# Substitutions in a nanobody designed against a Syntrophotalea protein

The target is an antibiotic biosynthesis monooxygenase domain protein from Syntrophotalea: MALTVVAKFVAKAGKEEELKKEFLERIEPTRAEPGCISYELHQDIDNPAIMVFLENWKSKEDLEKHLAMPYLQSLLGLVGDMCAEPPEIRMATKIA

The starting binder is a 112-residue nanobody: EVQLVESGGGLVQAGGSLRLSCVASGIVIEYGEMAWYRQPPGNERDWVATIFLSARFSADSVKGRFTVSRDNAKNTLYLQMNSLEPEDTATYYCWDRDDKIWGQGTLVTVSS

Folding the sequences together gives this model.
């Protein structure tokens, strides 16, 4: 079952560019994963601290493989230091 | 109706460990973003840790000491707390982001 993930991160003040750089480094490796349909980073129009991933995965198993990758695990370990808020993550199926 | 019930709190000496449990009913927690928060006496509720599938996130203050986990078969969220410090004294709450539901809280007191 294909899955959509929407993940919102909010950088701490002064960490916006640093967090964005970390996110950007994971784009190409993630898109190269066989289970990745799409993986797109967005920045809020008004507040540069707010960044949103729009992701599509072929299956839950493929998403779990992504979450286990060393390059992603290293990113997840930075969240406490670099984010002002806990991440907001939703998983959905496409219905239209 | 979604309900979250925390347990496992208590009095522990500094350097000790506790494991908190949060049993969910009325929802399957496997697919949701679940979190632990804590409210120290006289303070606001602070984020502690979040889990989404196998992804785990922790506040900097508890990184390396606290681990969030989930048992999908028991529909239960856990918080393993090691190397406890007096500053960890708080009421700990389970949070279901998808449904915006809090548990009742469980008190952890860490004595020096």
């Amino acid at each position: 079952m294909a899955l959509t993930v929407v993940a919102k991160f909010v950088a701490k003040a002064g960490k916006e560019e640093e967090l964005k750089k970390e996110f950007l480094e994971r784009i190409e490796p993630t898109r190269a994963e066989p289970g990745c349909i799409s993986y797109e980073l967005h920045q809020d129009i008004d507040n540069p601290a707010i960044m949103v991933f729009l992701e599509n995965w072929k299956s839950k198993e493929d998403l779990e493989k992504h979450l286990a990758m060393p390059y992603l695990q290293s990113l997840l370990g930075l969240v406490g230091d670099m984010c002002a808020e806990p991440p907001e993550i939703r998983m959905a199926t496409k219905i239209a | 109706e979604v309900q979250l019930v925390e347990s496992g709190g208590g009095l522990v000496q500094a350097g000790g460990s506790l494991r908190l449990s949060c049993v969910a009913s009325g929802i399957v927690i496997e697919y949701g973003e679940m979190a632990w928060y804590r409210q120290p006496p006289g303070n606001e509720r602070d984020w502690v840790a979040t889990i989404f599938l196998s992804a785990r996130f922790s506040a900097d203050s508890v990184k390396g000491r606290f681990t969030v986990s989930r048992d999908n078969a028991k529909n239960t969220l856990y918080l393993q707390m090691n190397s406890l410090e007096p500053e960890d004294t708080a009421t700990y709450y389970c949070w279901d982001r998808d449904d915006k539901i809090w548990g009742q809280g469980t008190l952890v007191t860490v004595s020096s």

The site spans target helices (Lys60, Leu63, Glu64, Leu67 and much of Leu76 to Asp81), a loop (Pro86, Pro87) and a strand (Glu88 to Met91). The binder's CDR2 covers the hydrophobic part, CDR1 and CDR3 reach charged residues, and the framework adds further contacts. Numbering is sequential along each chain, without an antibody scheme. All structures and effects on binding are computed, so they are plausible estimates rather than measurements.

Round 1. Changing phenylalanine 57 to valine and serine 58 to tyrosine neither helps nor hurts predicted binding. Valine keeps the ring's hydrophobic contacts with target Leu76, Val79 and Pro87 but loses Ile89. Either residue at 58 only grazes target Gly80. The starting design remains the baseline, which changes only when a round improves on it.

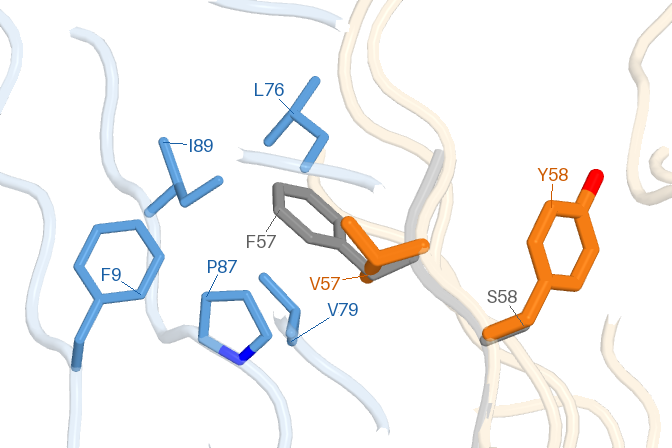
Phenylalanine 57 to valine and serine 58 to tyrosine, with old side chains gray, new ones orange, and target residues, including Leu76, Val79 and Ile89, blue. Only one of the repeated predictions is pictured each time, with dashes for its possible hydrogen bonds; the discussion ignores those that don't recur across predictions.

Round 2. With tyrosine 31 to aspartate and arginine 97 to leucine in place, predicted binding is stronger than for the baseline. Asp31 gives up target Met91 but takes over the salt bridge to target Lys60 from binder Glu30. Leu97 still touches target Glu88, without arginine's salt bridge. Either substitution could account for the gain, and both are carried forward.

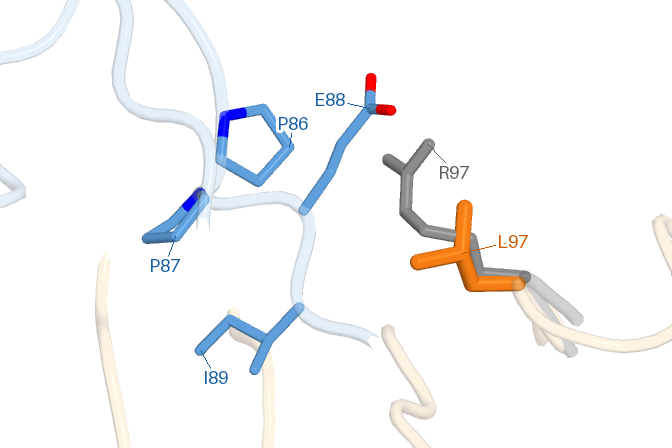
Arginine 97 to leucine, beside target Pro86 to Ile89.

Round 3. Relative to the baseline, glutamate 33 to methionine with phenylalanine 57 to tryptophan makes the modelled interaction far weaker. Met33 trades a hydrogen bond to the target's Ile89 backbone for nonpolar contacts, and Trp57 retains only target Leu76. The binder shifts, perhaps because the larger ring fits poorly.

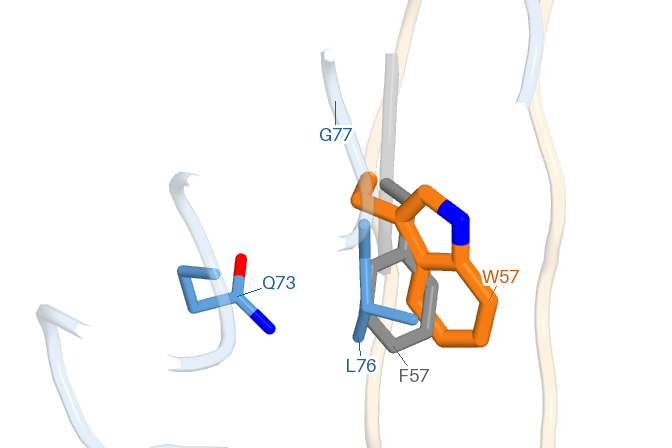
Phenylalanine 57 to tryptophan near target Gln73, Leu76 and Gly77, with the old binder overlaid on the new pose.

Round 4. Changing phenylalanine 52 to leucine and leucine 53 to tryptophan greatly hurts predicted binding. Position 52 loses target Leu63, while position 53 leaves target Leu67 and reaches Leu3 and Lys60. The pose moves, suggesting that shape matters here as well as hydrophobicity.

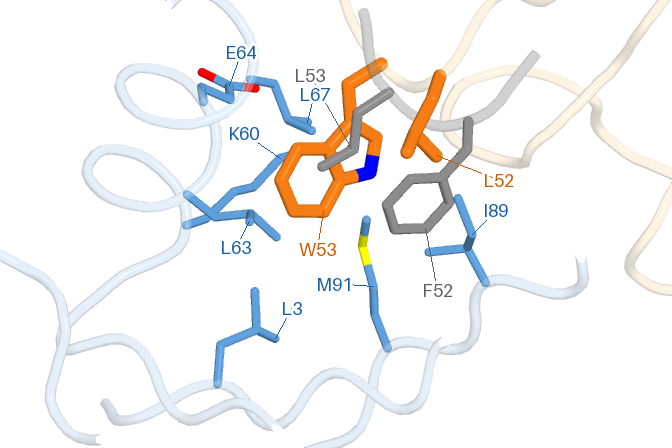
Phenylalanine 52 to leucine and leucine 53 to tryptophan, among target Leu63, Leu67 and Met91.

Round 5. With leucine 53 to arginine and serine 54 to histidine, binding is expected to be weaker. Arg53 forms a salt bridge with target Glu64, but loses Leu63 and approaches the positive Lys60. His54 preserves serine's hydrogen bond to target Glu64. Repulsion and lost hydrophobic contact may outweigh the new bridge.

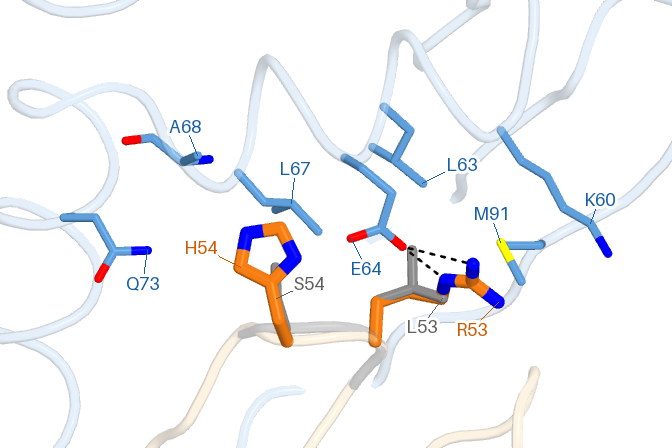
Leucine 53 to arginine and serine 54 to histidine, near target Lys60, Leu63 and Glu64.

Round 6. Against the baseline, glutamate 33 to arginine with aspartate 98 to asparagine makes the predicted interaction much weaker. Arg33 loses the hydrogen bond to the target's Ile89 backbone and hardly meets the strand. At 98, the salt bridge to target Arg90 becomes a hydrogen bond. Losing two negative charges near that arginine may also be unfavorable.

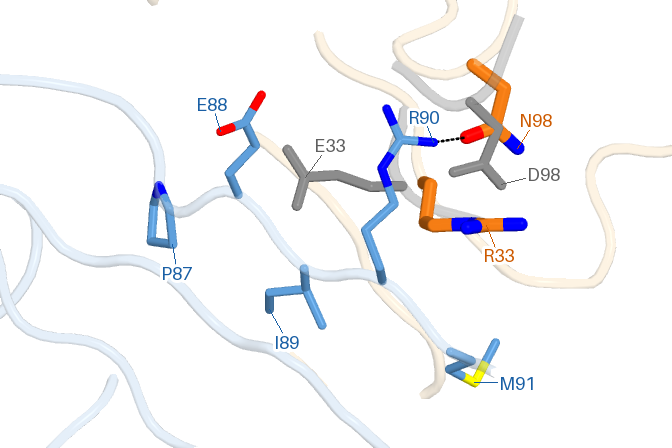
Glutamate 33 to arginine and aspartate 98 to asparagine, along target Pro87 to Met91.

Round 7. Changing arginine 56 to leucine and serine 58 to tyrosine helps predicted binding. Before and after, these positions only brush target Leu76 and Gly80, respectively, so the contacts do not explain the gain. Both substitutions join the baseline.

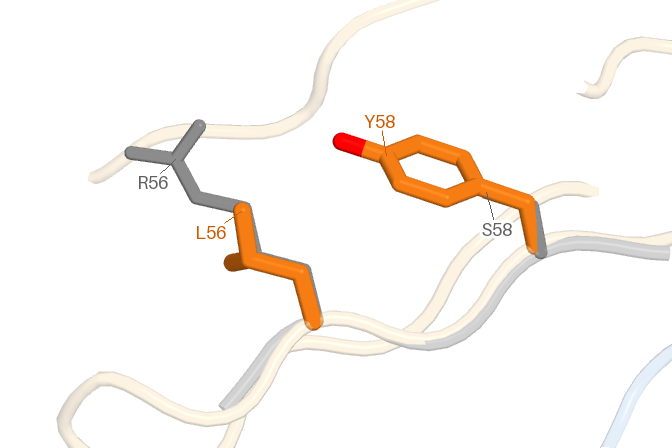
Arginine 56 to leucine and serine 58 to tyrosine, with no target residue near enough to show.

Round 8. With aspartate 31 to glutamate and serine 54 to isoleucine in place, computed binding is about the same as for the baseline. Glu31 keeps the salt bridge to target Lys60 but no longer rests against it or Met91. Ile54 exchanges the hydrogen bond to target Glu64 for nonpolar contact with Leu67 and Ala68. The effects may be small or may cancel, and neither substitution is kept.

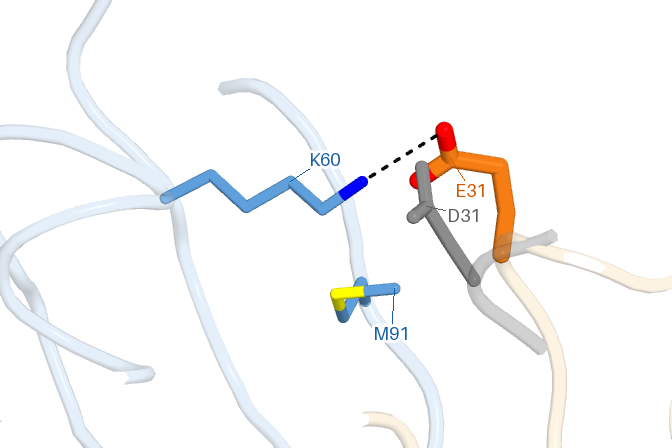
Aspartate 31 to glutamate, beside target Lys60 and Met91.

Round 9. Relative to the baseline, alanine 55 to phenylalanine with leucine 97 to tryptophan makes the modelled interaction far weaker. Phe55 keeps target Leu67 and adds Gln73, while Trp97, like leucine, touches target Glu88. Binder Leu53, however, loses target Glu64 and Leu67, suggesting that the added bulk displaces it.

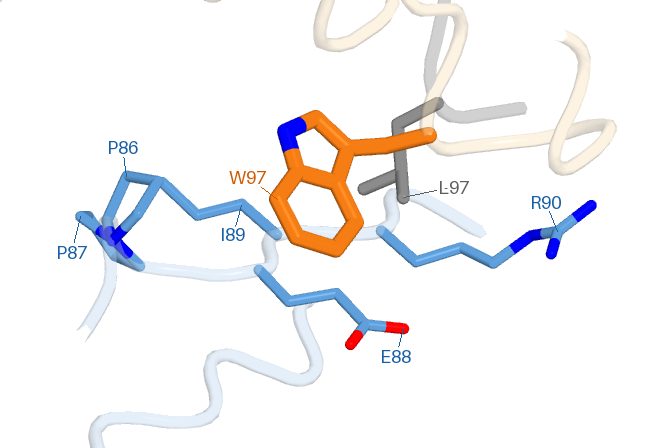
Leucine 97 to tryptophan, along target Pro86 to Arg90.

Round 10. Changing leucine 53 to phenylalanine, leucine 97 to isoleucine and aspartate 98 to leucine severely hurts predicted binding. Phe53 keeps leucine's partners and adds target Lys60. Ile97 disengages from target Glu88, and Leu98 meets target Arg90 without a salt bridge. A looser hold on the strand is one possible cause.

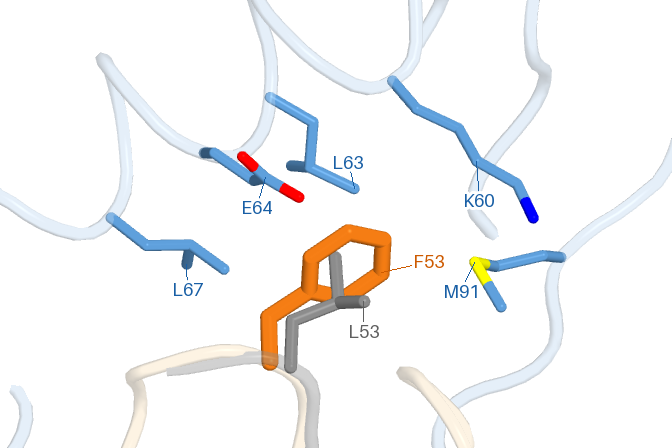
Leucine 53 to phenylalanine, among target Lys60, Leu63, Glu64, Leu67 and Met91.

Round 11. With glutamate 30 to aspartate, aspartate 31 to glutamate and phenylalanine 57 to histidine, predicted binding is far weaker. Position 30 stays marginal, Glu31 loses the bridge to target Lys60, and His57 loses target Ile89. Valine also lacks that contact in round 1 without a net penalty, so histidine's polarity in a hydrophobic patch is a likelier factor.

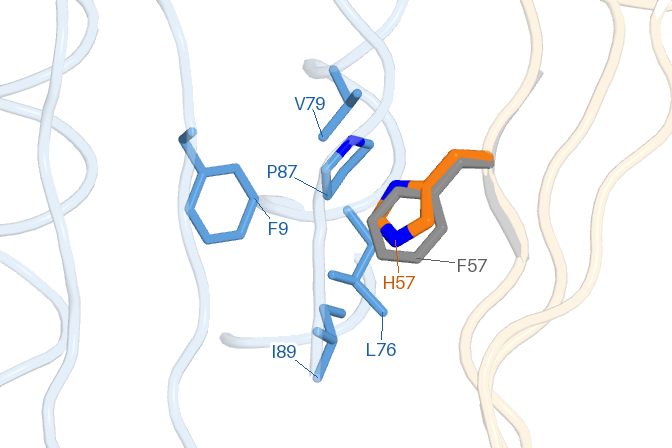
Phenylalanine 57 to histidine, near target Leu76, Val79, Pro87 and Ile89.

Round 12. Compared with the baseline, aspartate 31 to glutamate with aspartate 98 to asparagine makes the computed interaction neither stronger nor weaker. The salt bridges to target Lys60 and Arg90 both disappear, although Asn98 hydrogen-bonds to the latter. Neither bridge therefore seems essential. The baseline stands.

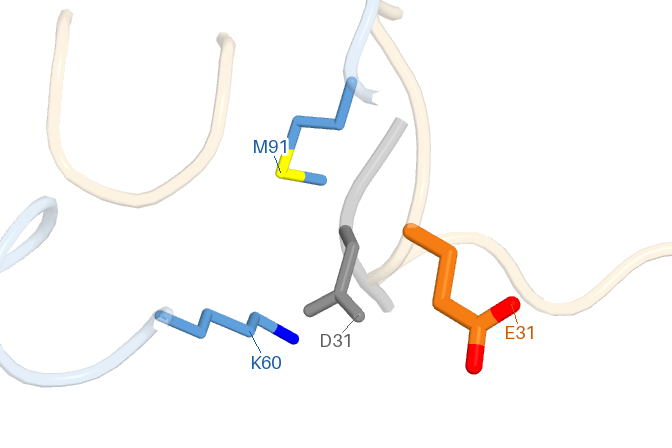
Aspartate 31 to glutamate, with target Lys60 and Met91.

Round 13. Changing methionine 34 to arginine, serine 54 to leucine and aspartate 98 to asparagine hurts predicted binding. Leu54 touches target Glu64 without serine's hydrogen bond, and Asn98 replaces a salt bridge with hydrogen bonds to target Ile89 and Arg90. Neither residue at 34 engages the target consistently. That position usually faces a nanobody's core, so a charge there might disturb CDR1.

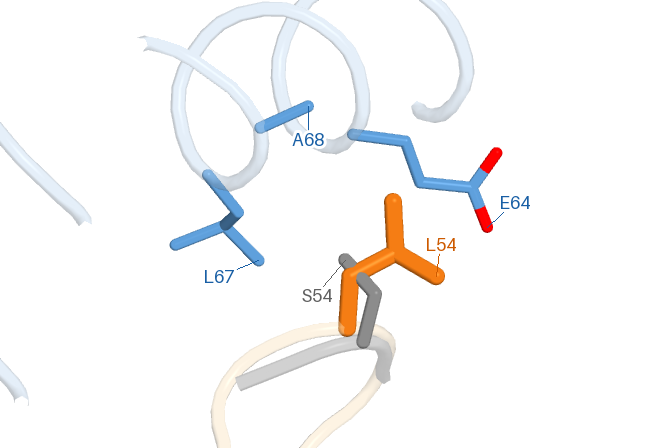
Serine 54 to leucine, near target Glu64, Leu67 and Ala68.

Round 14. With glutamate 33 to threonine and phenylalanine 52 to tyrosine in place, expected binding is much weaker. Thr33 retains the hydrogen bond to the target's Ile89 backbone, so that bond alone appears insufficient. Tyr52 loses target Leu63, as leucine does in round 4, and its hydroxyl may suit the nonpolar surroundings poorly.

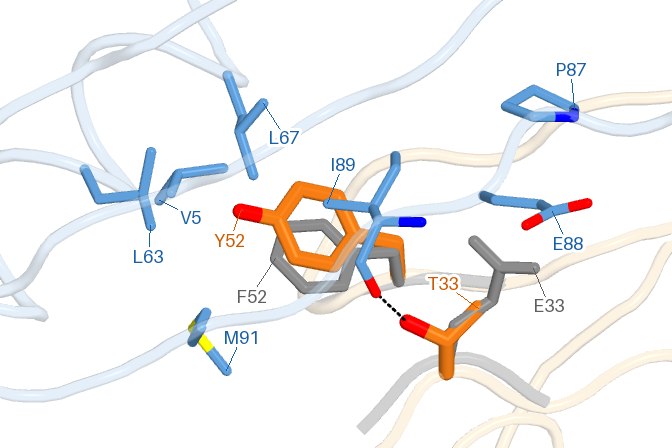
Glutamate 33 to threonine and phenylalanine 52 to tyrosine, near target Leu63, Leu67, Ile89 and Met91.

Round 15. Relative to the baseline, glutamate 30 to glycine, aspartate 98 to asparagine and aspartate 99 to histidine make the predicted interaction stronger. Asn98 trades its salt bridge to target Arg90 for a hydrogen bond, and binder Leu97 now reaches that arginine too. Gly30 loses a glancing contact with target Lys60, and position 99 still has no stable partner. The contacts offer no clear explanation. All three substitutions are kept.

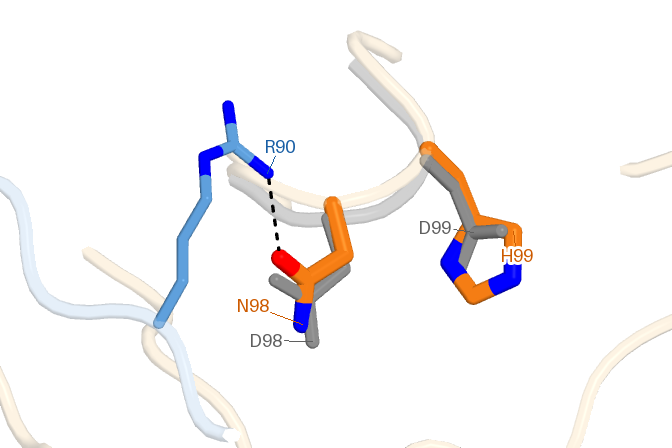
Aspartate 98 to asparagine and aspartate 99 to histidine, beside target Arg90.

Round 16. Changing leucine 53 to glycine and alanine 55 to methionine greatly hurts predicted binding. Gly53 gives up target Lys60, Leu63, Glu64, Leu67 and Met91, and binder Phe52 loses target Leu63 and Leu67. Met55 extends to target Leu76, apparently too little to compensate.

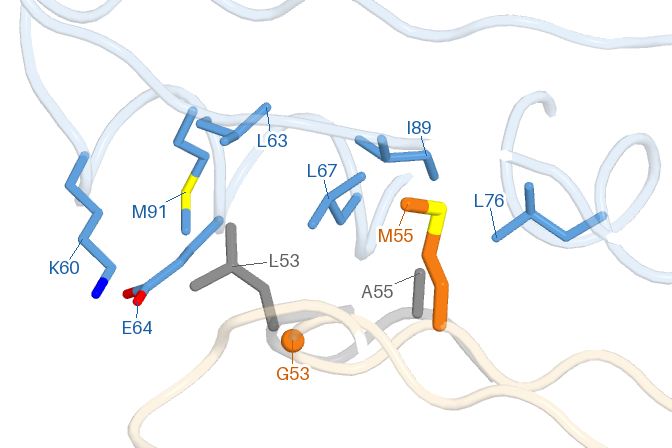
Leucine 53 to glycine and alanine 55 to methionine, near target Leu63, Leu67, Leu76 and Met91.

The best design combines the substitutions of rounds 2, 7 and 15. Its interface is modelled with confidence, and its predicted binding is far stronger than that of the starting design.

Final sequence: EVQLVESGGGLVQAGGSLRLSCVASGIVIGDGEMAWYRQPPGNERDWVATIFLSALFYADSVKGRFTVSRDNAKNTLYLQMNSLEPEDTATYYCWDLNHKIWGQGTLVTVSS

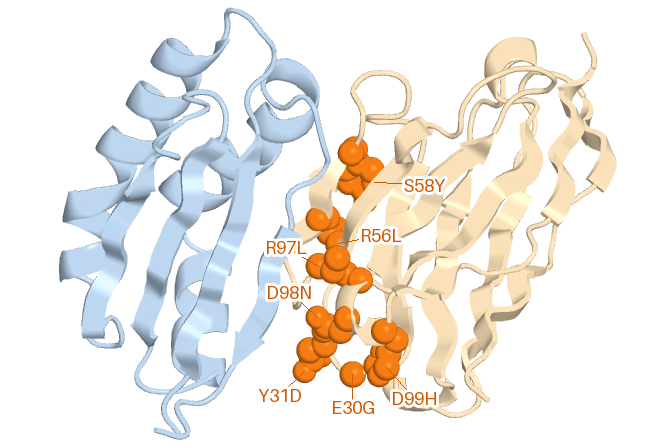
The final complex, with the target pale blue, the binder pale orange and the substituted side chains as orange spheres.

The predictions favor a closely fitted hydrophobic CDR2. Binder Phe52 and Leu53 cover target Leu63, Leu67 and Met91, with a small Ala55 alongside. Binder position 57 suits a nonpolar side chain against target Leu76, Val79 and Pro87. Around this center, binder Glu33 bonds to the target's Ile89 backbone and binder Ser54 to target Glu64. The best design also places Asp31 at target Lys60, Leu97 at target Glu88 and Asn98 at target Arg90, although individual salt bridges appear dispensable. Framework Trp47, Asp60 and Lys63 make contacts but are untested.

The predictions disfavor every design that replaces binder Glu33, Phe52 or Leu53, enlarges Ala55, or puts tryptophan or histidine at 57. Because substitutions always come in combination, these preferences are inferences. The predicted gains come from changes at the edge of the interface that leave its central residues in place.